# Design review: an antibody Fv against a bacterial carrier domain-containing protein

The target is a bacterial carrier domain-containing protein, possibly a single domain of it: MDMKDQNILDVVSASVRTTLGLRDNEPVRPDQLLFYDFAFTSMDMLDLMFRMEEHFKIMIPEETLYGLAKGDLAENEFANEGVLTTTGRERLMSLLHDSPREIFPERIHVKTFPRYCTVGAMVRLVEHQITIKEQVRCSS

The starting Fv, with its heavy chain (HC) and light chain (LC) each numbered sequentially: VH: QVQLQESGAGLVKPSETLSLTCGVAGGSISSGIWSWIRQPPGKGLEWIGEIFLLGITNYNPSLKSRVTISVDTSKSQFSLKLSSVTAADTAVYYCARSGPWWFGSDYFQYWGQGTLVTVSS VL: DIQMTQSPSILSASVGDRVTITCRASQSIRNYLAWYQQKPGKAPTLVIYDATYLYSGVPSRFSGTESGTEFTLTISSLQPDDFATYYCQQYYDPPITFGQGTKLEIK

Here is the predicted structure of the unmutated complex.
């Protein structure tokens, strides 16, 4: 993990602590699941996302996680009626590579993707959006 | 401030297709989860289904063989088609918005006024 | 599918009373539960989200609790405007499901 990623992790970890009312020194590891290890609610997710967007001055569009998992697959190659194909499931698990493989059910509905996100996945989403913002600024 | 308005025929013959459109104002239809919910007269609420991310649909299993929900971004509208209707499909139909999807905020903050659709000969 | 069971079906009370409506989930839904108020001829309006959080503009006499799979909506001092039907709704797993409703009638 380079210095830029460590700085992002420090901010994300502090934001998780603040969102949940944890002590300032409470350990937060990249491999911990937001939903299953920290029991995030919808309000906790909203609060975390607003903190990340405000701190880093970025936008994290609603479709980002879905788009990253799907990549260059056609829609019917990725999911059928909201349920991931075998290929789609492997794509999501590859994107969320620091999540324990056993947390992913055999049938994954696209609506449940946020449940499988770790602290580390949030760091990578933030890093992705920072990179996009820098590329747009430089090209203008 | 999102505003929703249902429109469509209020009377549908048995075996035909119920078709409704929800106009969306005051927000982007590209964001959020857009649902149809119905209520038979004097009865409770039944979720029909939803569309989000401009194309991902999820339908109530009890209705899924007869339901199509779609979005038209150029008109800022989303639509319901329910095929092969019977008298049991007589209800007030609401469109509603929840989300955004990835916050897990699947409670309905915005509702249309509702429109009664009667299935009768 | 997650079933939501409300009780009572009908509740009669007087202005000023404290009333409680109960909703029970058929499995754990964490706090992914909302409460709605619906007046005759109108669309439902959101009262409580995430089991205990008061939606913007809702009077503070409304509150929600959760204990395991049991959820309550309480009105601390009933007002005439609170006469309505109340629904709970889970949003933990698809399909989205509602309780069957509780009609709150003013004596």
């Amino acid at each position: 993990m380079d210095m830029k990623d460590q700085n992002i992790l420090d901010v994300v970890s502090a934001s998780v602590r603040t969102t949940l009312g944890l002590r300032d020194n409470e350990p937060v590891r990249p491999d911990q699941l937001l939903f299953y290890d920290f029991a995030f609610t919808s309000m906790d997710m909203l609060d975390l996302m607003f903190r990340m967007e405000e701190h880093f001055k970025i936008m994290i569009p609603e479709e980002t996680l879905y788009g990253l998992a799907k990549g260059d697959l056609a829609e019917n190659e990725f999911a059928n009626e909201g349920v991931l194909t075998t290929t789609g499931r492997e794509r999501l698990m590859s994107l969320l590579h620091d999540s324990p493989r056993e947390i992913f059910p055999e049938r994954i509905h696209v609506k449940t993707f946020p449940r499988y996100c770790t602290v580390g996945a949030m760091v990578r989403l933030v890093e992705h959006q920072i990179t996009i913002k820098e590329q747009v600024r430089c090209s203008s | 401030q999102v505003q929703l308005q249902e429109s469509g025929a209020g009377l549908v013959k048995p075996s035909e297709t119920l078709s409704l459109t929800c106009g969306v104002a005051g927000g982007s239809i590209s964001s959020g989860i857009w649902s149809w919910i119905r209520q038979p007269p004097g009865k409770g609420l039944e979720w029909i289904g939803e569309i989000f991310l401009l194309g991902i649909t999820n339908y109530n299993p009890s209705l899924k063989s007869r339901v199509t929900i779609s979005v038209d971004t150029s008109k800022s509208q989303f639509s319901l088609k329910l095929s092969s209707v019977t008298a049991a499909d007589t209800a007030v139909y609401y469109c509603a918005r929840s989300g955004p999807w990835w916050f897990g905020s699947d409670y309905f903050q915005y509702w249309g006024q509702g429109t009664l659709v009667t299935v009768s000969s | 599918d997650i079933q939501m069971t409300q009780s009572p079906s009908i509740l009669s009370a007087s202005v000023g009373d404290r009333v409680t409506i109960t909703c029970r989930a058929s499995q754990s839904i964490r706090n992914y539960l909302a409460w709605y108020q619906q007046k005759p001829g109108k669309a439902p309006t959101l009262v409580i989200y995430d089991a205990t959080y008061l939606y913007s503009g809702v009077p503070s006499r409304f509150s929600g609790t959760e204990s395991g799979t049991e959820f309550t909506l309480t009105i601390s001092s009933l007002q005439p405007d609170d006469f309505a039907t109340y629904y709970c709704q889970q949003y933990y797993d698809p399909p989205i499901t509602f309780g069957q409703g509780t009609k709150l009638e003013i004596k």

All structures and binding changes here are computed predictions, not laboratory measurements.

## 1. LC R30M

LC R30, in CDR-L1, rests against target F35 and hydrogen-bonds to its backbone. With LC R30M, predicted binding stays put.

The methionine finds no lasting contact, and HC W101 loses its backbone hydrogen bond to target E62. The arginine's hold on target F35 therefore seems dispensable. The starting Fv remains the best design so far.

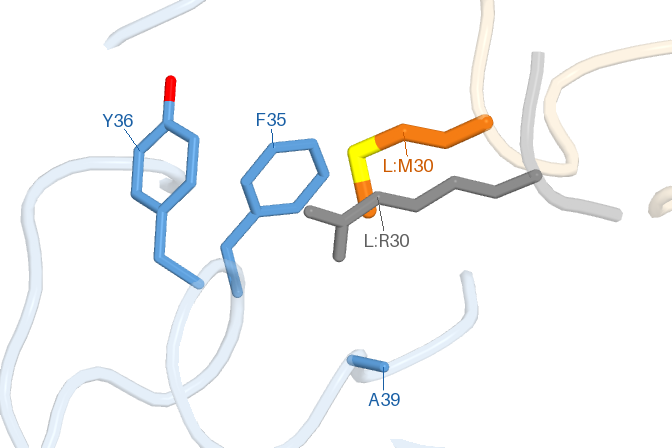
LC R30M beside target F35, Y36 and A39, with the old side chain in gray, the new one in orange and target residues in blue. Dashes in these pictures mark polar contacts in a single prediction; the text goes by what most predictions agree on, which may be fewer bonds.

## 2. HC I56G

HC I56, in CDR-H2, lies against Y66 on a target helix. The computed verdict on HC I56G is a loss for binding.

Glycine makes no steady contact, and nearby HC F52 comes away from target K111. New contacts elsewhere, including HC K64 with target E81, do not compensate. The likely cost is the lost hydrophobic cover on the tyrosine ring, though glycine may also loosen the loop. The mutation is dropped.

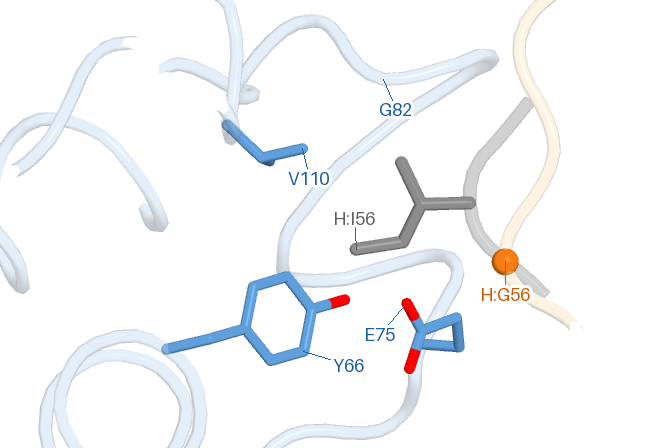
HC I56G with target Y66, E75, G82 and V110.

## 3. HC D106F

HC D106, in CDR-H3, forms a salt bridge with target K111. As a result of HC D106F, predicted affinity toward the target rises.

The phenylalanine lies against the same lysine, and the backbones of HC G104 and LC Y91 gain hydrogen bonds to target R115. HC W101 takes over target L65 from HC W102, while HC F103 leaves target M49. Lysine has a long hydrocarbon stem, and this one already has a charge partner in HC E50, so a ring may serve it better than another acid. This becomes the best design so far.

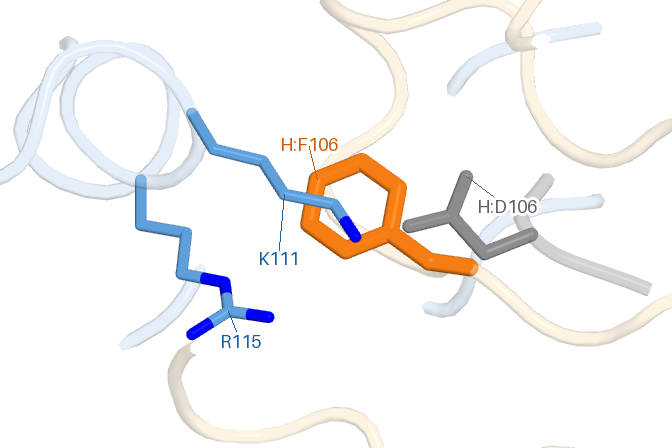
HC D106F with target K111 and R115.

## 4. HC W101Y and LC Y32Q

HC W101, in CDR-H3, touches target E62, L65, Y66, K111, F113 and P114 and hydrogen-bonds to the backbone of target V110 and K111. LC Y32, in CDR-L1, leans on and hydrogen-bonds to target R115. Together, HC W101Y and LC Y32Q are predicted to be binding-neutral.

The smaller HC Y101 keeps target E62, V110, K111 and P114 but gives up L65, Y66 and F113, and LC Q32 sits against target F35. HC W102 and F103 regain target L65 and M49 respectively, which may offset the losses. The effects of the two mutations cannot be separated, and neither is kept.

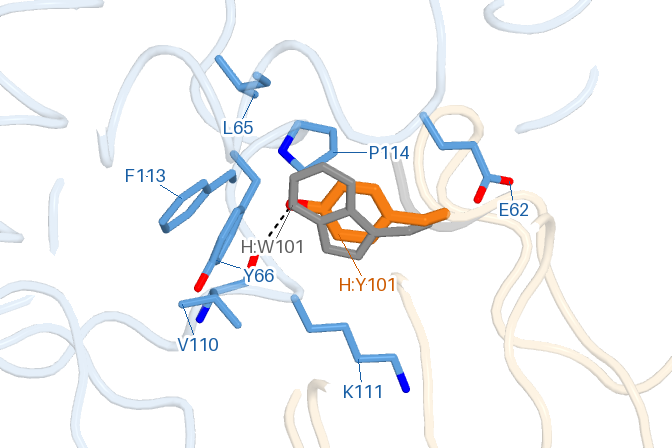
HC W101Y with target E62, L65, Y66, V110, K111, F113 and P114.

## 5. HC W102S

HC W102, in CDR-H3, occupies a largely hydrophobic patch formed by target M49, I60, E62, P114 and L125. Introduced into the binder, HC W102S leaves the modelled affinity about the same.

Serine only grazes target M45, E62 and P114, while HC F103 picks up target M49. Since removing so much side chain makes little difference, tryptophan may be an imperfect fit whose bulk cancels the value of its contacts. The serine is not carried forward.

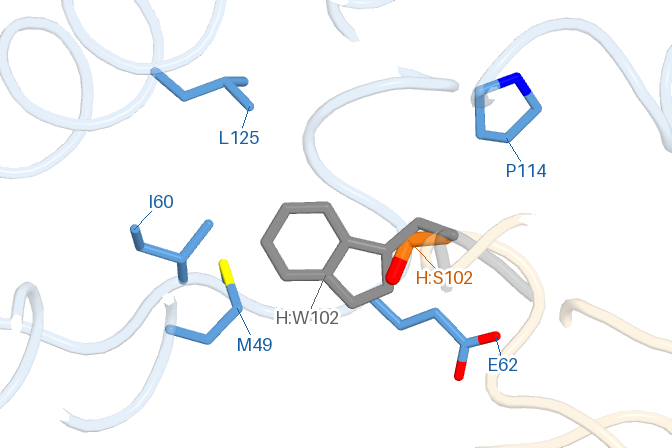
HC W102S with target M49, I60, E62, P114 and L125.

## 6. HC W102M

The same HC W102, reaching from target M49 to L125, now becomes methionine. With HC W102M, predicted binding goes up.

Methionine settles against target M49, E62 and L65. A flexible hydrophobic chain plausibly adapts to these helices better than a rigid indole, while burying surface that serine cannot reach. The mutation joins HC D106F in the best design so far.

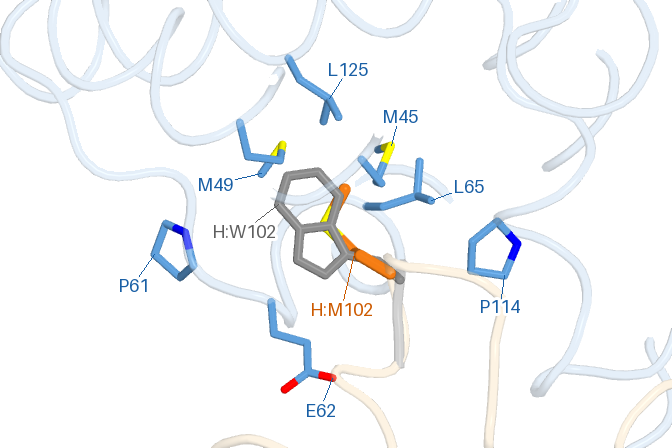
HC W102M with target M45, M49, E62, L65, P114 and L125.

## 7. HC F103T and HC G104L

In CDR-H3, HC F103 lies along target S42, M45 and L46, and HC G104 offers only a backbone hydrogen bond to target R115. The computed verdict on HC F103T with HC G104L is a gain for binding.

Threonine touches the same helical residues as the phenylalanine did. Leucine trades the hydrogen bond for contact with target F35, P114 and R115, and HC M102 shifts from target E62 to P114. Leucine may fill space that glycine left empty, perhaps helped by a smaller neighbour, but no design isolates either mutation. Both enter the best design so far.

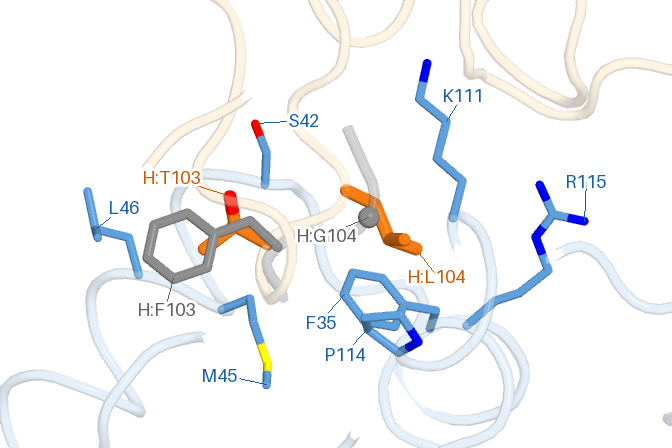
HC F103T and HC G104L with target F35, S42, M45, L46, P114 and R115.

## 8. LC D50N

LC D50, in CDR-L2, hydrogen-bonds to the side chain and backbone of target S42. As a result of LC D50N, predicted affinity is neither gained nor lost.

Asparagine preserves those bonds and also meets target T41. The serine is uncharged, so a neutral amide can probably partner it as well as a carboxylate does. LC D50 stays.

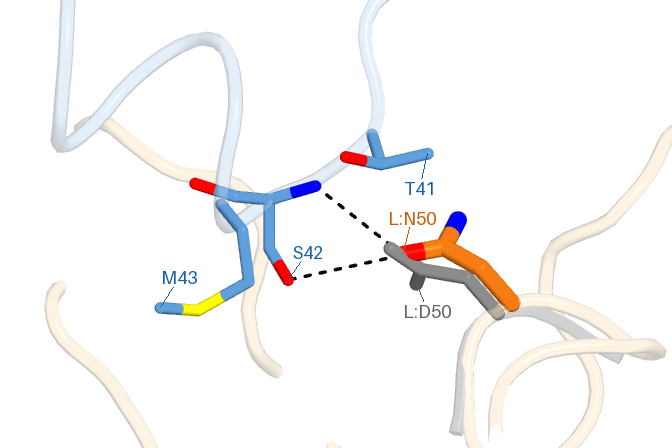
LC D50N with target T41, S42 and M43.

## 9. LC D93T

LC D93, in CDR-L3, makes a salt bridge with target R115. LC D93T is binding-neutral in the prediction.

Threonine loses the bridge and only brushes target H109. The ion pair may repay little more than the cost of shedding water, and other binder residues still hold the arginine. The mutation is not kept.

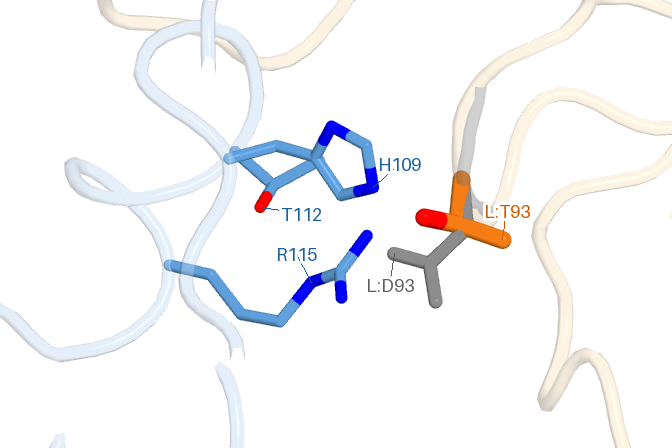
LC D93T with target H109, T112 and R115.

## 10. HC T103I

HC T103, in CDR-H3, sits against target S42, M45 and L46. Introduced into the binder, HC T103I gives an affinity that is expected to be conserved.

Isoleucine meets the same residues. Nearby, HC P100 replaces HC L53 against target E62, and HC W101 no longer presses on target V110. Threonine and isoleucine are both beta-branched, so their shared shape may matter more than the hydroxyl. Threonine is retained.

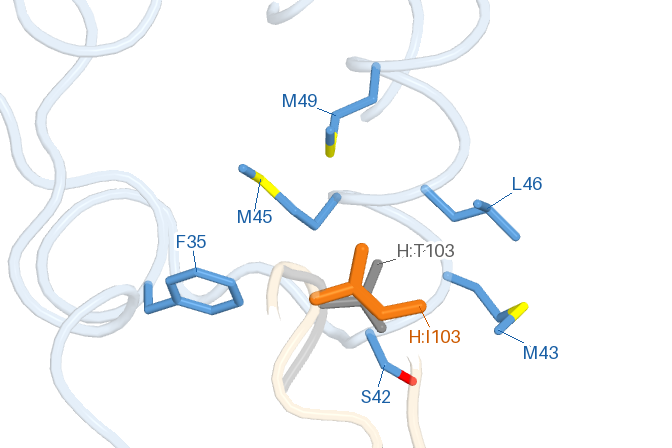
HC T103I with target F35, S42, M43, M45, L46 and M49.

## 11. HC N58Q

HC N58, in CDR-H2, has only glancing contact with target E81, G82 and K111. With HC N58Q, modelled binding holds steady.

The longer amide skims the same residues along with target H109. Its extra reach apparently finds no firm partner among them, and the best design so far is unchanged.

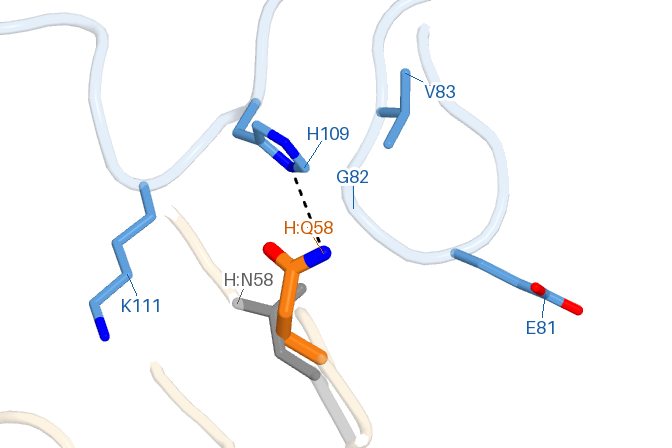
HC N58Q with target E81, G82, V83, H109 and K111.

## 12. LC D50L and LC Y92E

LC D50 hydrogen-bonds to target S42, while LC Y92, in CDR-L3, rests on target R115 and bonds to it through the LC backbone. The computed verdict on LC D50L with LC Y92E is neutral.

Leucine exchanges the bonds to target S42 for contact with target T41. Glutamate keeps the backbone bond and adds a salt bridge to target R115. Meanwhile, LC R30 loses its bond to target F35 and ends up near the like charge of target R115, HC Y107 eases off target S42, and LC Y49 leaves target M43. Gains and losses may cancel, or each may be small. Neither mutation is carried forward.

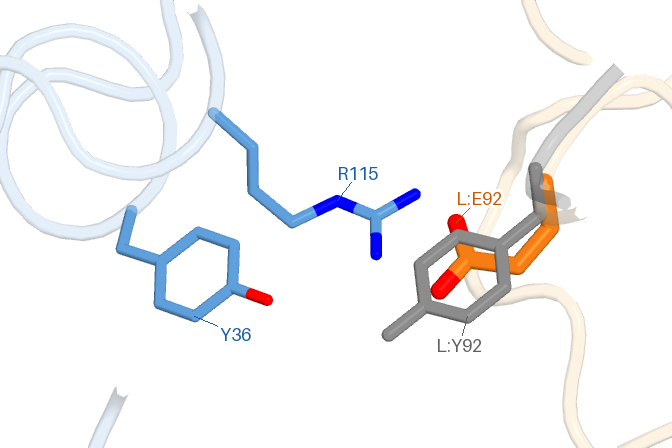
LC Y92E with target Y36 and R115.

## 13. LC Y32F

In the best design so far, LC Y32 of CDR-L1 only just reaches target F35 and R115. As a result of LC Y32F, expected affinity neither rises nor falls.

Phenylalanine has no persistent target contact, and LC Y92 gains a hydrogen bond to target Y36. The deleted hydroxyl probably contributes little in this setting. LC Y32 stays.

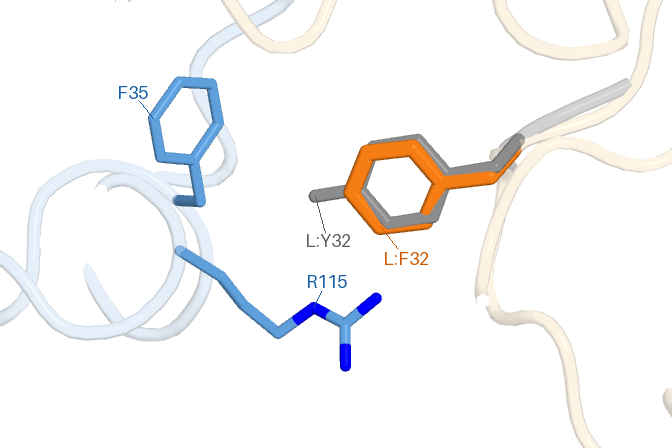
LC Y32F with target F35 and R115.

## 14. LC R30L

LC R30, in CDR-L1, now lies against target Y36 while hydrogen-bonding to the backbone of target F35. LC R30L is predicted to be binding-neutral.

Leucine stays against target Y36 without the hydrogen bond, and LC Y32 closes in on target R115. As with methionine in design 1, the result suggests that this position needs neither the charge nor the bond. The mutation is not kept.

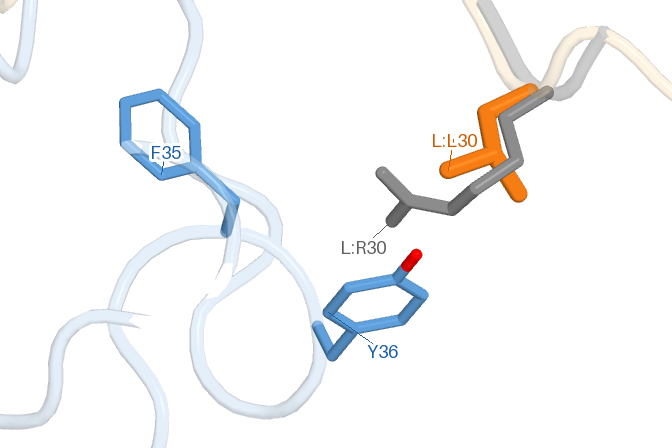
LC R30L with target F35 and Y36.

## The best design and what the target wants

Design 7 is the best overall and is predicted to bind far better than the starting Fv. It carries HC W102M, F103T, G104L and D106F, all in CDR-H3.

Its sequence: VH: QVQLQESGAGLVKPSETLSLTCGVAGGSISSGIWSWIRQPPGKGLEWIGEIFLLGITNYNPSLKSRVTISVDTSKSQFSLKLSSVTAADTAVYYCARSGPWMTLSFYFQYWGQGTLVTVSS VL: DIQMTQSPSILSASVGDRVTITCRASQSIRNYLAWYQQKPGKAPTLVIYDATYLYSGVPSRFSGTESGTEFTLTISSLQPDDFATYYCQQYYDPPITFGQGTKLEIK

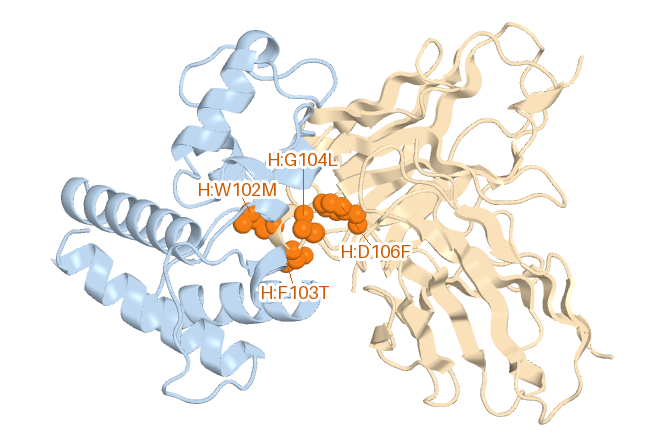
The whole final complex, with the target in pale blue, the binder in pale orange and the side chains that differ from the start as orange spheres.

The predictions favor a largely hydrophobic CDR-H3 whose side chains are sized to the target's helices. Flexible methionine at HC 102, against target M49, L65 and P114, does better than tryptophan or serine. Threonine or isoleucine suits HC 103 along target S42, M45 and L46 when paired with leucine at HC 104 against target F35, P114 and R115. At HC 106, phenylalanine is preferred to aspartate beside target K111. HC W101 spans the site from target E62 to P114, and tyrosine is tolerated there in the one paired design that includes it.

In CDR-H2, the predictions favor a hydrophobic side chain at HC 56 over target Y66. HC E50 pairs with target K111, and HC F52 and L53 cover target V110 and Y66 respectively, although these positions are never mutated and their importance is inferred from the modelled structure alone.

LC 30, 32, 50, 92 and 93 and HC 58 accept the mutations tried with no clear predicted change, even where a hydrogen bond or salt bridge disappears. The choices to avoid, by these predictions, are glycine at HC 56, a return to aspartate at HC 106, a very bulky or a small polar residue at HC 102, and the original phenylalanine and glycine pair at HC 103 and 104.